Interviewer: The target is a bacterial protein, the HicB-like antitoxin of toxin-antitoxin system domain-containing protein.

Its sequence is: MRYSVLLEPVNEPEFQGYYYAHIPTLDLTTHGQGIEGALAAAQELIEAWIGEKRARGETVPVEAKSLIAQVEVSDALLRP

The starting antibody Fv is: VH: EVQLVESGGGLVQPGGSLRLSCAASGFSFILDNMNWVRQAPGKGLEWVGQIGPKALSYTTHYAESVKGRFTISRDDSKNSLYLQMNSLKTEDTAVYYCARQIFTGSGSIDYWGQGTTVTVSS VL: DIVMTQTPLSLSVTPGQPASISCKSSQSPDGVVIRNRLNWVLQKPGQSPQRLIYEVSKRASGVPDRFSGSGSGTDFTLKISRVEAEDVGVYYCMQNGMRPTFGQGTKLEIK

This is the structural model for those sequences.
């Protein structure tokens, strides 16, 4: 089972090298040191959170196969 | 129902030490980021520090005004959060609140305790 | 630190009239992906703080719909459409980045 994780650098000076990790399907947010640390924290949070939900008999959203794509726009639209 | 109950406040002389406790009930304590927030008499709210859950290796962060003097810890088996305060100063006089920070959405603080009063005075 | 500045610091309002509180941050608490890190906290007289509004505009459980939050970027507003006696207290805006910070508070009184 896979869940998508969105990563974003923390922009606060005392947290240089930290990343936020957001899991859109579950609406969870955590953080960690470095990309690897943030992904590890996300995995541990997801597993613990799912464990708690299932222990209460609650349903857990399952992420369908997700796709991320890019579209090109003309650079001329961004010129002054 | 979620409850957070602080204890351990009291009168202490400058340079002294005090240990505050926060007992949590009504939720799974092990997943949440926990915070200490204080309020000096007649003043606003000031964040003191936080401790992450096991998933964050219990990482701590502190306000500059208390760094090196205060230590936050937690005991998940007792659903308890602690604040060890050393080298206390008169400006540390405040009501101290523990506060739960959830991991859903943007991670807001959703519950506050009733507070415990610390007075640092000669 | 992200400095949160509230205006006004004090409000005196006739019951039934609207109230509005502004909160400005020194930089946006939001990133590109993770947003809505602006909250409002109410401390009624003699009580501990309680969550009022989270994620800019979402009301906490039990909060009446006369309370509304709005804003984006660095500028945020809390509005009370019709102030009632039970609304007295101090209102704080708060951002919940890695290091949470609070505004100075706005004391709301009944005139």
């Amino acid at each position: 089972m896979r869940y998508s994780v969105l990563l974003e650098p923390v922009n606060e000076p005392e947290f240089q090298g930290y990343y936020y990790a957001h899991i859109p399907t579950l609406d969870l947010t955590t953080h960690g040191q470095g990309i690897e640390g943030a992904l590890a924290a996300a995995q541990e949070l997801i597993e613990a959170w799912i464990g708690e939900k299932r222990a209460r008999g609650e349903t857990v959203p399952v992420e369908a196969k997700s796709l991320i794509a890019q579209v090109e726009v003309s650079d001329a639209l961004l010129r002054p | 129902e979620v409850q957070l109950v602080e204890s351990g406040g009291g009168l202490v002389q400058p340079g002294g030490s005090l240990r505050l406790s926060c007992a949590a009930s009504g939720f799974s304590f092990i997943l949440d980021n926990m915070n200490w927030v204080r309020q000096a008499p007649g003043k606003g709210l000031e964040w003191v520090g936080q401790i992450g859950p096991k998933a964050l290796s219990y990482t701590t962060h502190y306000a500059e005004s208390v760094k090196g003097r205060f230590t936050i810890s937690r005991d998940d088996s007792k659903n308890s959060l602690y604040l060890q305060m050393n080298s206390l100063k008169t400006e540390d006089t405040a009501v101290y609140y523990c506060a739960r920070q959830i991991f859903t959405g943007s991670g807001s603080i959703d519950y506050w305790g009733q507070g415990t009063t610390v007075t640092v005075s000669s | 630190d992200i400095v949160m500045t509230q205006t006004p610091l004090s409000l005196s309002v006739t019951p039934g009239q609207p109230a509005s509180i502004s909160c400005k941050s020194s930089q946006s608490p939001d990133g590109v992906v993770i947003r809505n890190r602006l909250n409002w906290v109410l401390q009624k007289p003699g009580q501990s703080p309680q969550r009022l509004i989270y994620e800019v505009s979402k009301r906490a459980s039990g909060v009446p719909d006369r309370f509304s939050g709005s804003g984006s970027g660095t500028d945020f507003t809390l509005k009370i459409s019709r102030v009632e006696a039970e609304d007295v207290g101090v209102y704080y805006c708060m951002q919940n980045g890695m290091r949470p910070t609070f505004g100075q508070g706005t004391k709301l009184e009944i005139k």

Designer: None of these binders has been made or tested, so every structure and binding effect is a prediction.

Interviewer: Numbering each chain sequentially, would heavy-chain p.Leu56Tyr beat the starting design, our reference, at binding?

Designer: Probably not; it is predicted to fall short. Both side chains lie against target His31 from CDR-H2, but heavy-chain Ser28 loses its packing against target Glu52. The larger ring may shift the fit.

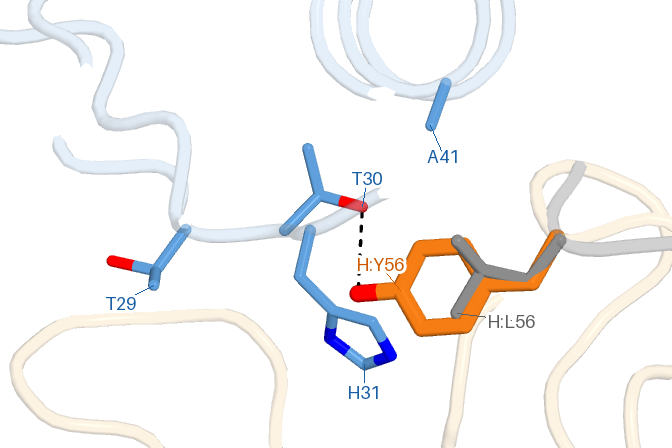
Heavy-chain p.Leu56Tyr, with the old side chain gray, the new one orange, and target Thr29, Thr30, His31 and Ala41 blue. These views use one predicted model apiece and draw its polar contacts as dashes; only those that persist from model to model count as bonds in the text.

Interviewer: Is heavy-chain p.Leu56Thr going to bind worse?

Designer: No, about equally in the prediction. Threonine still meets target His31, so a smaller side chain seems sufficient. The reference keeps leucine.

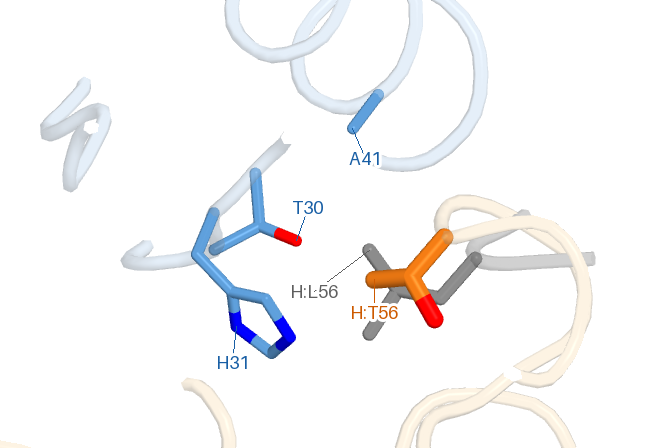
Heavy-chain p.Leu56Thr with target Thr30, His31 and Ala41.

Interviewer: Does heavy-chain p.Phe103Gly reduce affinity?

Designer: Yes, predicted affinity decreases. This CDR-H3 residue keeps its backbone hydrogen bond to target Thr29, but no longer touches target Thr30 or Leu45. Glycine leaves that patch without a side chain and may loosen the loop, and new contacts elsewhere apparently don't compensate.

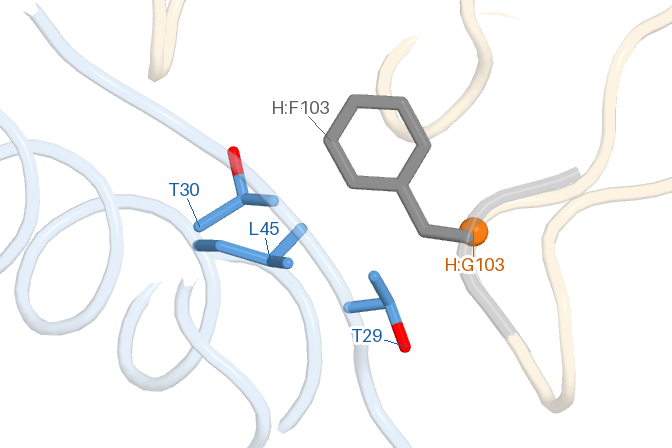
Heavy-chain p.Phe103Gly with target Thr29, Thr30 and Leu45.

Interviewer: True or false: heavy-chain p.Phe103Val makes a weaker binder.

Designer: False, it is predicted to be stronger, and becomes the reference. Valine gives up target Thr30 but keeps the backbone bond to Thr29 and the hydrophobic contact with Leu45. Heavy-chain Ala55 now reaches that leucine too, so replacing the ring may let the target's helix settle closer.

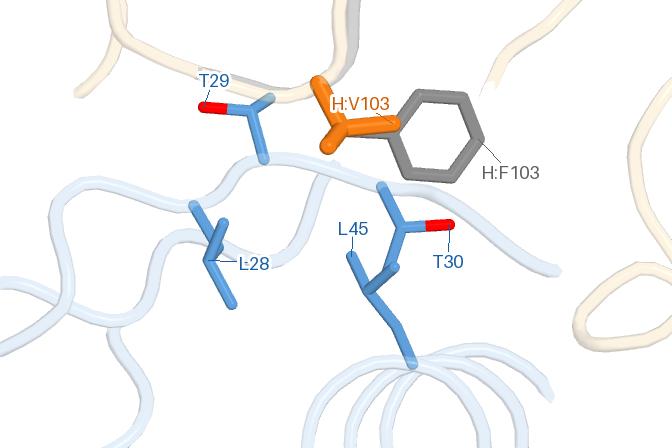
Heavy-chain p.Phe103Val with target Leu28, Thr29, Thr30 and Leu45.

Interviewer: If the heavy-chain p.Leu31Ile mutant were built, would it outdo this new reference?

Designer: Probably not; they are expected to be even. In CDR-H1, leucine rests against Ala48, Trp49 and Glu52 on the target's helix. Isoleucine loses the glutamate but keeps the nonpolar partners, which may matter more.

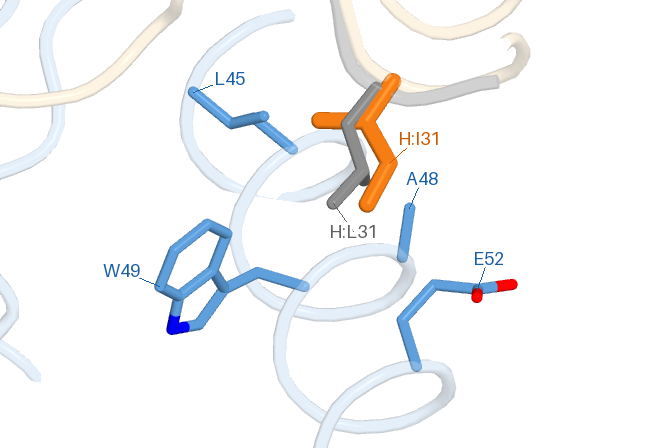
Heavy-chain p.Leu31Ile with target Leu45, Ala48, Trp49 and Glu52.

Interviewer: Will heavy-chain p.Ile30Arg, next door, bind worse?

Designer: No, modelled binding is about equal. Arginine keeps isoleucine's contact with target Glu52 and adds a salt bridge to it. The cost of drawing both charges away from water may cancel the attraction.

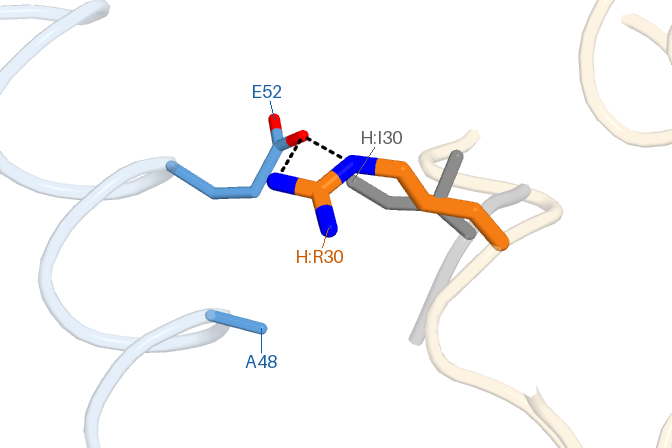
Heavy-chain p.Ile30Arg with target Ala48 and Glu52.

Interviewer: Does heavy-chain p.Phe27Tyr lower affinity?

Designer: No, computed affinity seems steady. Neither ring makes a lasting target contact from this CDR-H1 position. Heavy-chain Ser28 loses its packing against target Glu52, and light-chain Arg37 its salt bridge to target Glu8, without evident cost.

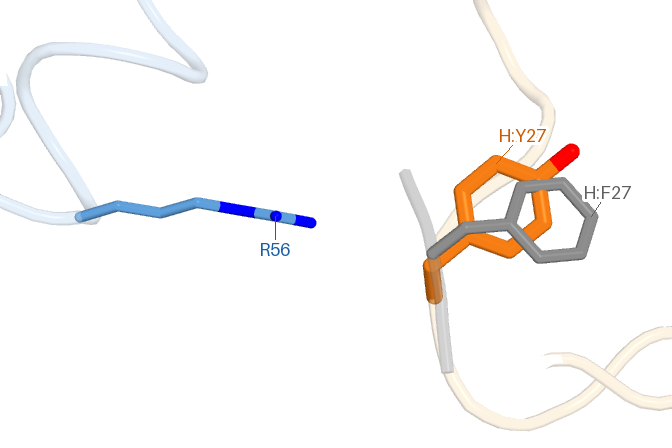
Heavy-chain p.Phe27Tyr with target Arg56.

Interviewer: True or false: light-chain p.Val32Leu weakens binding.

Designer: False; predicted binding barely shifts. This CDR-L1 residue hydrogen-bonds to target Glu8 through its backbone, which valine and leucine can do equally well.

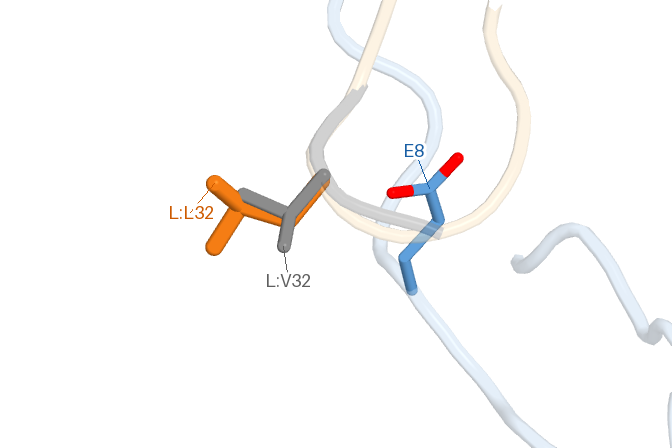
Light-chain p.Val32Leu with target Glu8.

Interviewer: Would a heavy-chain p.Thr104Lys mutant bind more tightly than the reference?

Designer: Probably not; the prediction puts them level. Threonine only grazes target Asp27 and Leu28 from CDR-H3, whereas lysine lies along both and hydrogen-bonds to the backbone of target Leu26. Losses elsewhere may offset that, including a bond from heavy-chain Gly105 to target Asp27 and the salt bridge between light-chain Arg37 and target Glu8.

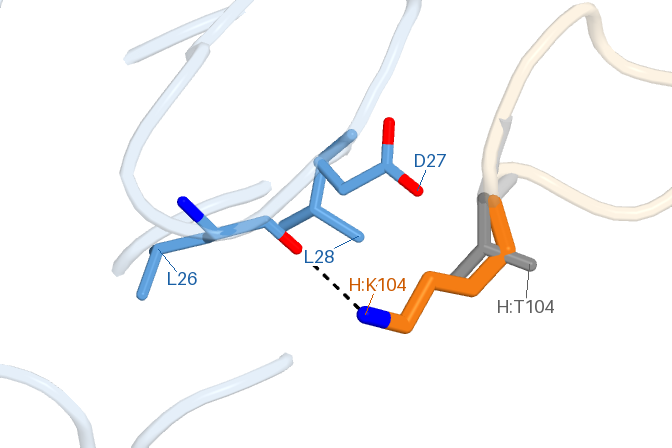
Heavy-chain p.Thr104Lys with target Leu26, Asp27 and Leu28.

Interviewer: Is heavy-chain p.Val103Lys going to bind less well?

Designer: No, it is expected to bind about equally. Lysine retains the backbone bond to target Thr29 and the contact with Leu45, and also reaches target Leu28 and Trp49. Its hydrocarbon stem can plausibly stand in for valine, which stays in the reference.

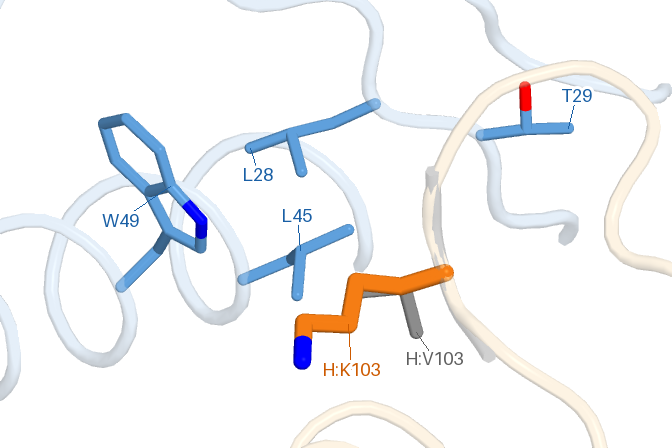
Heavy-chain p.Val103Lys with target Leu28, Thr29, Leu45 and Trp49.

Interviewer: Does heavy-chain p.Gly107Asn cost affinity?

Designer: No, predicted affinity increases, and the mutation joins the reference. Glycine has no stable target contact here in CDR-H3. Asparagine sits against target Thr29 and hydrogen-bonds to its backbone, a natural pairing for an amide beside a strand. Heavy-chain Ser28 also gains a hydrogen bond to target Arg56. These gains seem to outweigh a lost bond from heavy-chain Gly105 to target Asp27 and reduced packing by light-chain Val33.

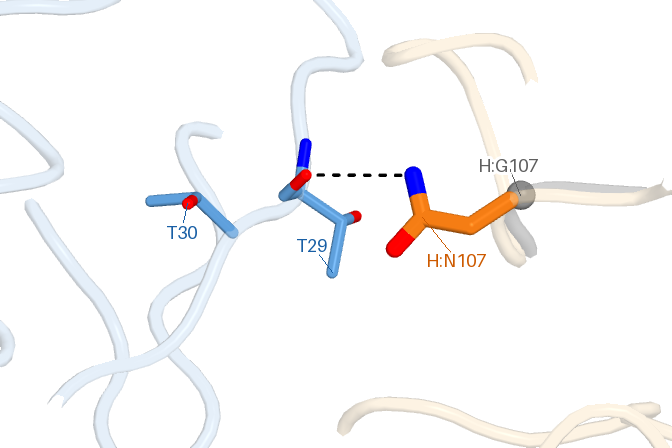
Heavy-chain p.Gly107Asn with target Thr29 and Thr30.

Interviewer: True or false: light-chain p.Ile34Asn gives a weaker binder.

Designer: False; computed binding hardly moves. Isoleucine in CDR-L1 touches target Tyr20, His22 and Thr29, and its backbone bonds to target Glu8. Asparagine holds none of these. Light-chain Val32 picks up target His22, but the contacts don't really explain the tolerance. Isoleucine stays.

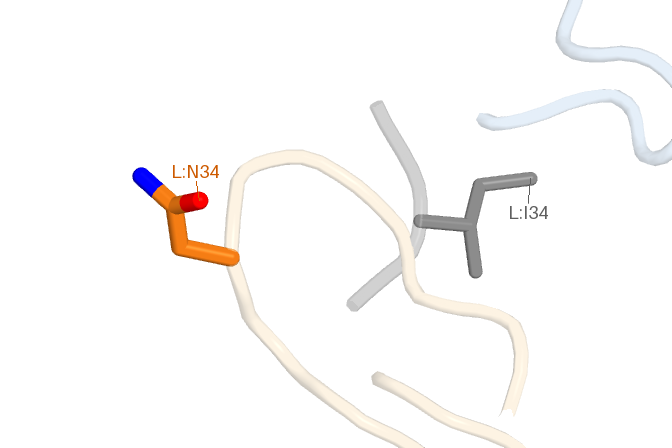
Light-chain p.Ile34Asn, with the old binder overlaid on the new pose and no target residue near enough to draw.

Interviewer: Assuming heavy-chain p.Leu31Pro were built, would it beat the reference?

Designer: Probably not; it is predicted to bind worse. Leucine's contacts with target Ala48, Trp49 and Glu52 give way to a glancing touch on Leu45, and the bond from heavy-chain Ser28 to target Arg56 disappears. Proline probably lacks the reach to cover the helix and may distort the loop.

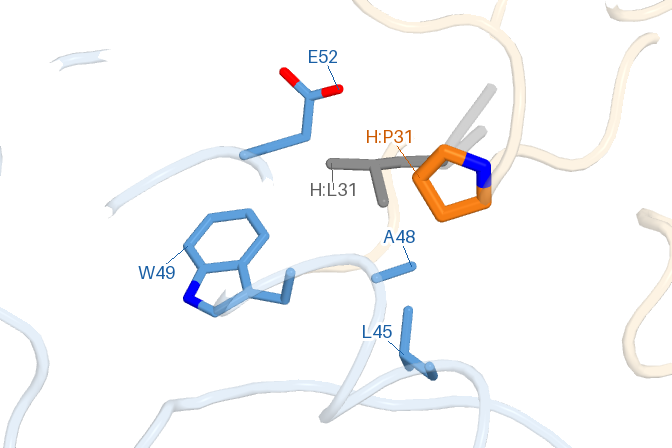
Heavy-chain p.Leu31Pro with target Leu45, Ala48, Trp49 and Glu52.

Interviewer: Will the heavy-chain p.Pro53Asn mutant bind worse?

Designer: No, better according to the prediction, so it becomes the reference. Proline has no persistent target contact, asparagine only brushes target Leu45, and light-chain Met98 loses target Tyr18. The contacts don't explain the gain, though removing proline's constraint might let CDR-H2 sit more comfortably.

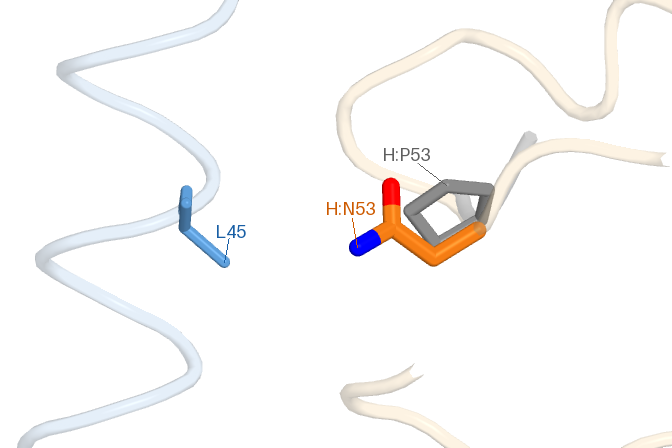
Heavy-chain p.Pro53Asn with target Leu45.

Interviewer: On this reference, does heavy-chain p.Leu31Ile reduce affinity?

Designer: No, modelled affinity again seems steady. This time isoleucine matches leucine in touching target Ala48, Trp49 and Glu52. Either branched hydrophobic side chain appears to suit this face of the helix, and leucine is retained.

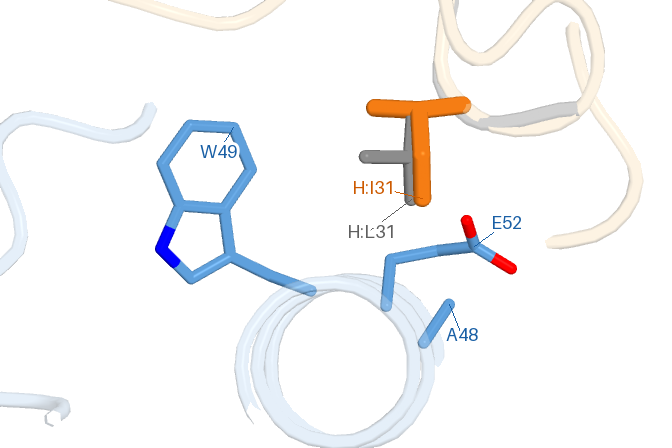
Heavy-chain p.Leu31Ile with target Ala48, Trp49 and Glu52.

Interviewer: True or false: heavy-chain p.Val103Thr weakens the binder.

Designer: False; predicted binding is little changed, so valine stays. Threonine has a similar shape and preserves the backbone bond to target Thr29 and the contact with Leu45. Valine also touches target Trp49 in this reference, but that contact seems dispensable.

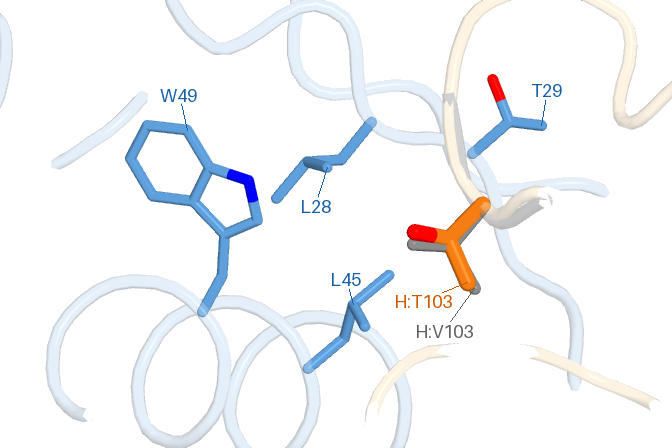
Heavy-chain p.Val103Thr with target Leu28, Thr29, Leu45 and Trp49.

Interviewer: Which design comes out best overall?

Designer: The one carrying heavy-chain p.Pro53Asn/p.Phe103Val/p.Gly107Asn. It is predicted to bind far better than the start, and its interface is modelled with confidence.

Its sequence is: VH: EVQLVESGGGLVQPGGSLRLSCAASGFSFILDNMNWVRQAPGKGLEWVGQIGNKALSYTTHYAESVKGRFTISRDDSKNSLYLQMNSLKTEDTAVYYCARQIVTGSNSIDYWGQGTTVTVSS VL: DIVMTQTPLSLSVTPGQPASISCKSSQSPDGVVIRNRLNWVLQKPGQSPQRLIYEVSKRASGVPDRFSGSGSGTDFTLKISRVEAEDVGVYYCMQNGMRPTFGQGTKLEIK

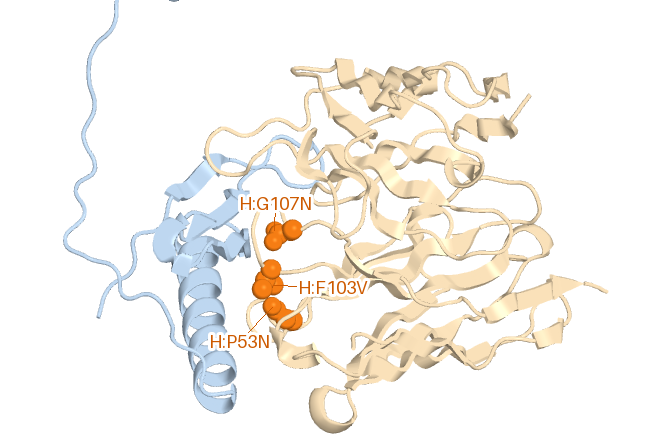
The whole final complex, with the target pale blue, the binder pale orange and the side chains of heavy-chain p.Pro53Asn/p.Phe103Val/p.Gly107Asn as orange spheres.

Interviewer: What does this target want from a binder?

Designer: The predictions favor a CDR-H3 that hydrogen-bonds along the target's strand at Asp27 and Thr29, using the backbones of heavy-chain residues 103 and 105 and the amide of Asn107. Heavy-chain position 103 does best with a nonaromatic side chain that reaches target Leu45: valine, threonine and lysine all serve. Against the helix at target Ala48 and Trp49, they favor leucine or isoleucine at heavy-chain 31, while heavy-chain Ser28 bonds to target Glu52 and Arg56. In CDR-H2, they prefer asparagine to proline at heavy-chain 53, and leucine or threonine at 56.

On the light chain, Met98 nestles among target Val10, Phe15, Tyr20 and His31, and Arg99 forms a salt bridge with target Glu14, although no mutant probes either position.

The predictions argue against proline at heavy-chain 31, tyrosine at 56, and glycine or phenylalanine at 103. Added positive charge at heavy-chain 30, 103 or 104 brings new contacts but no expected gain in binding.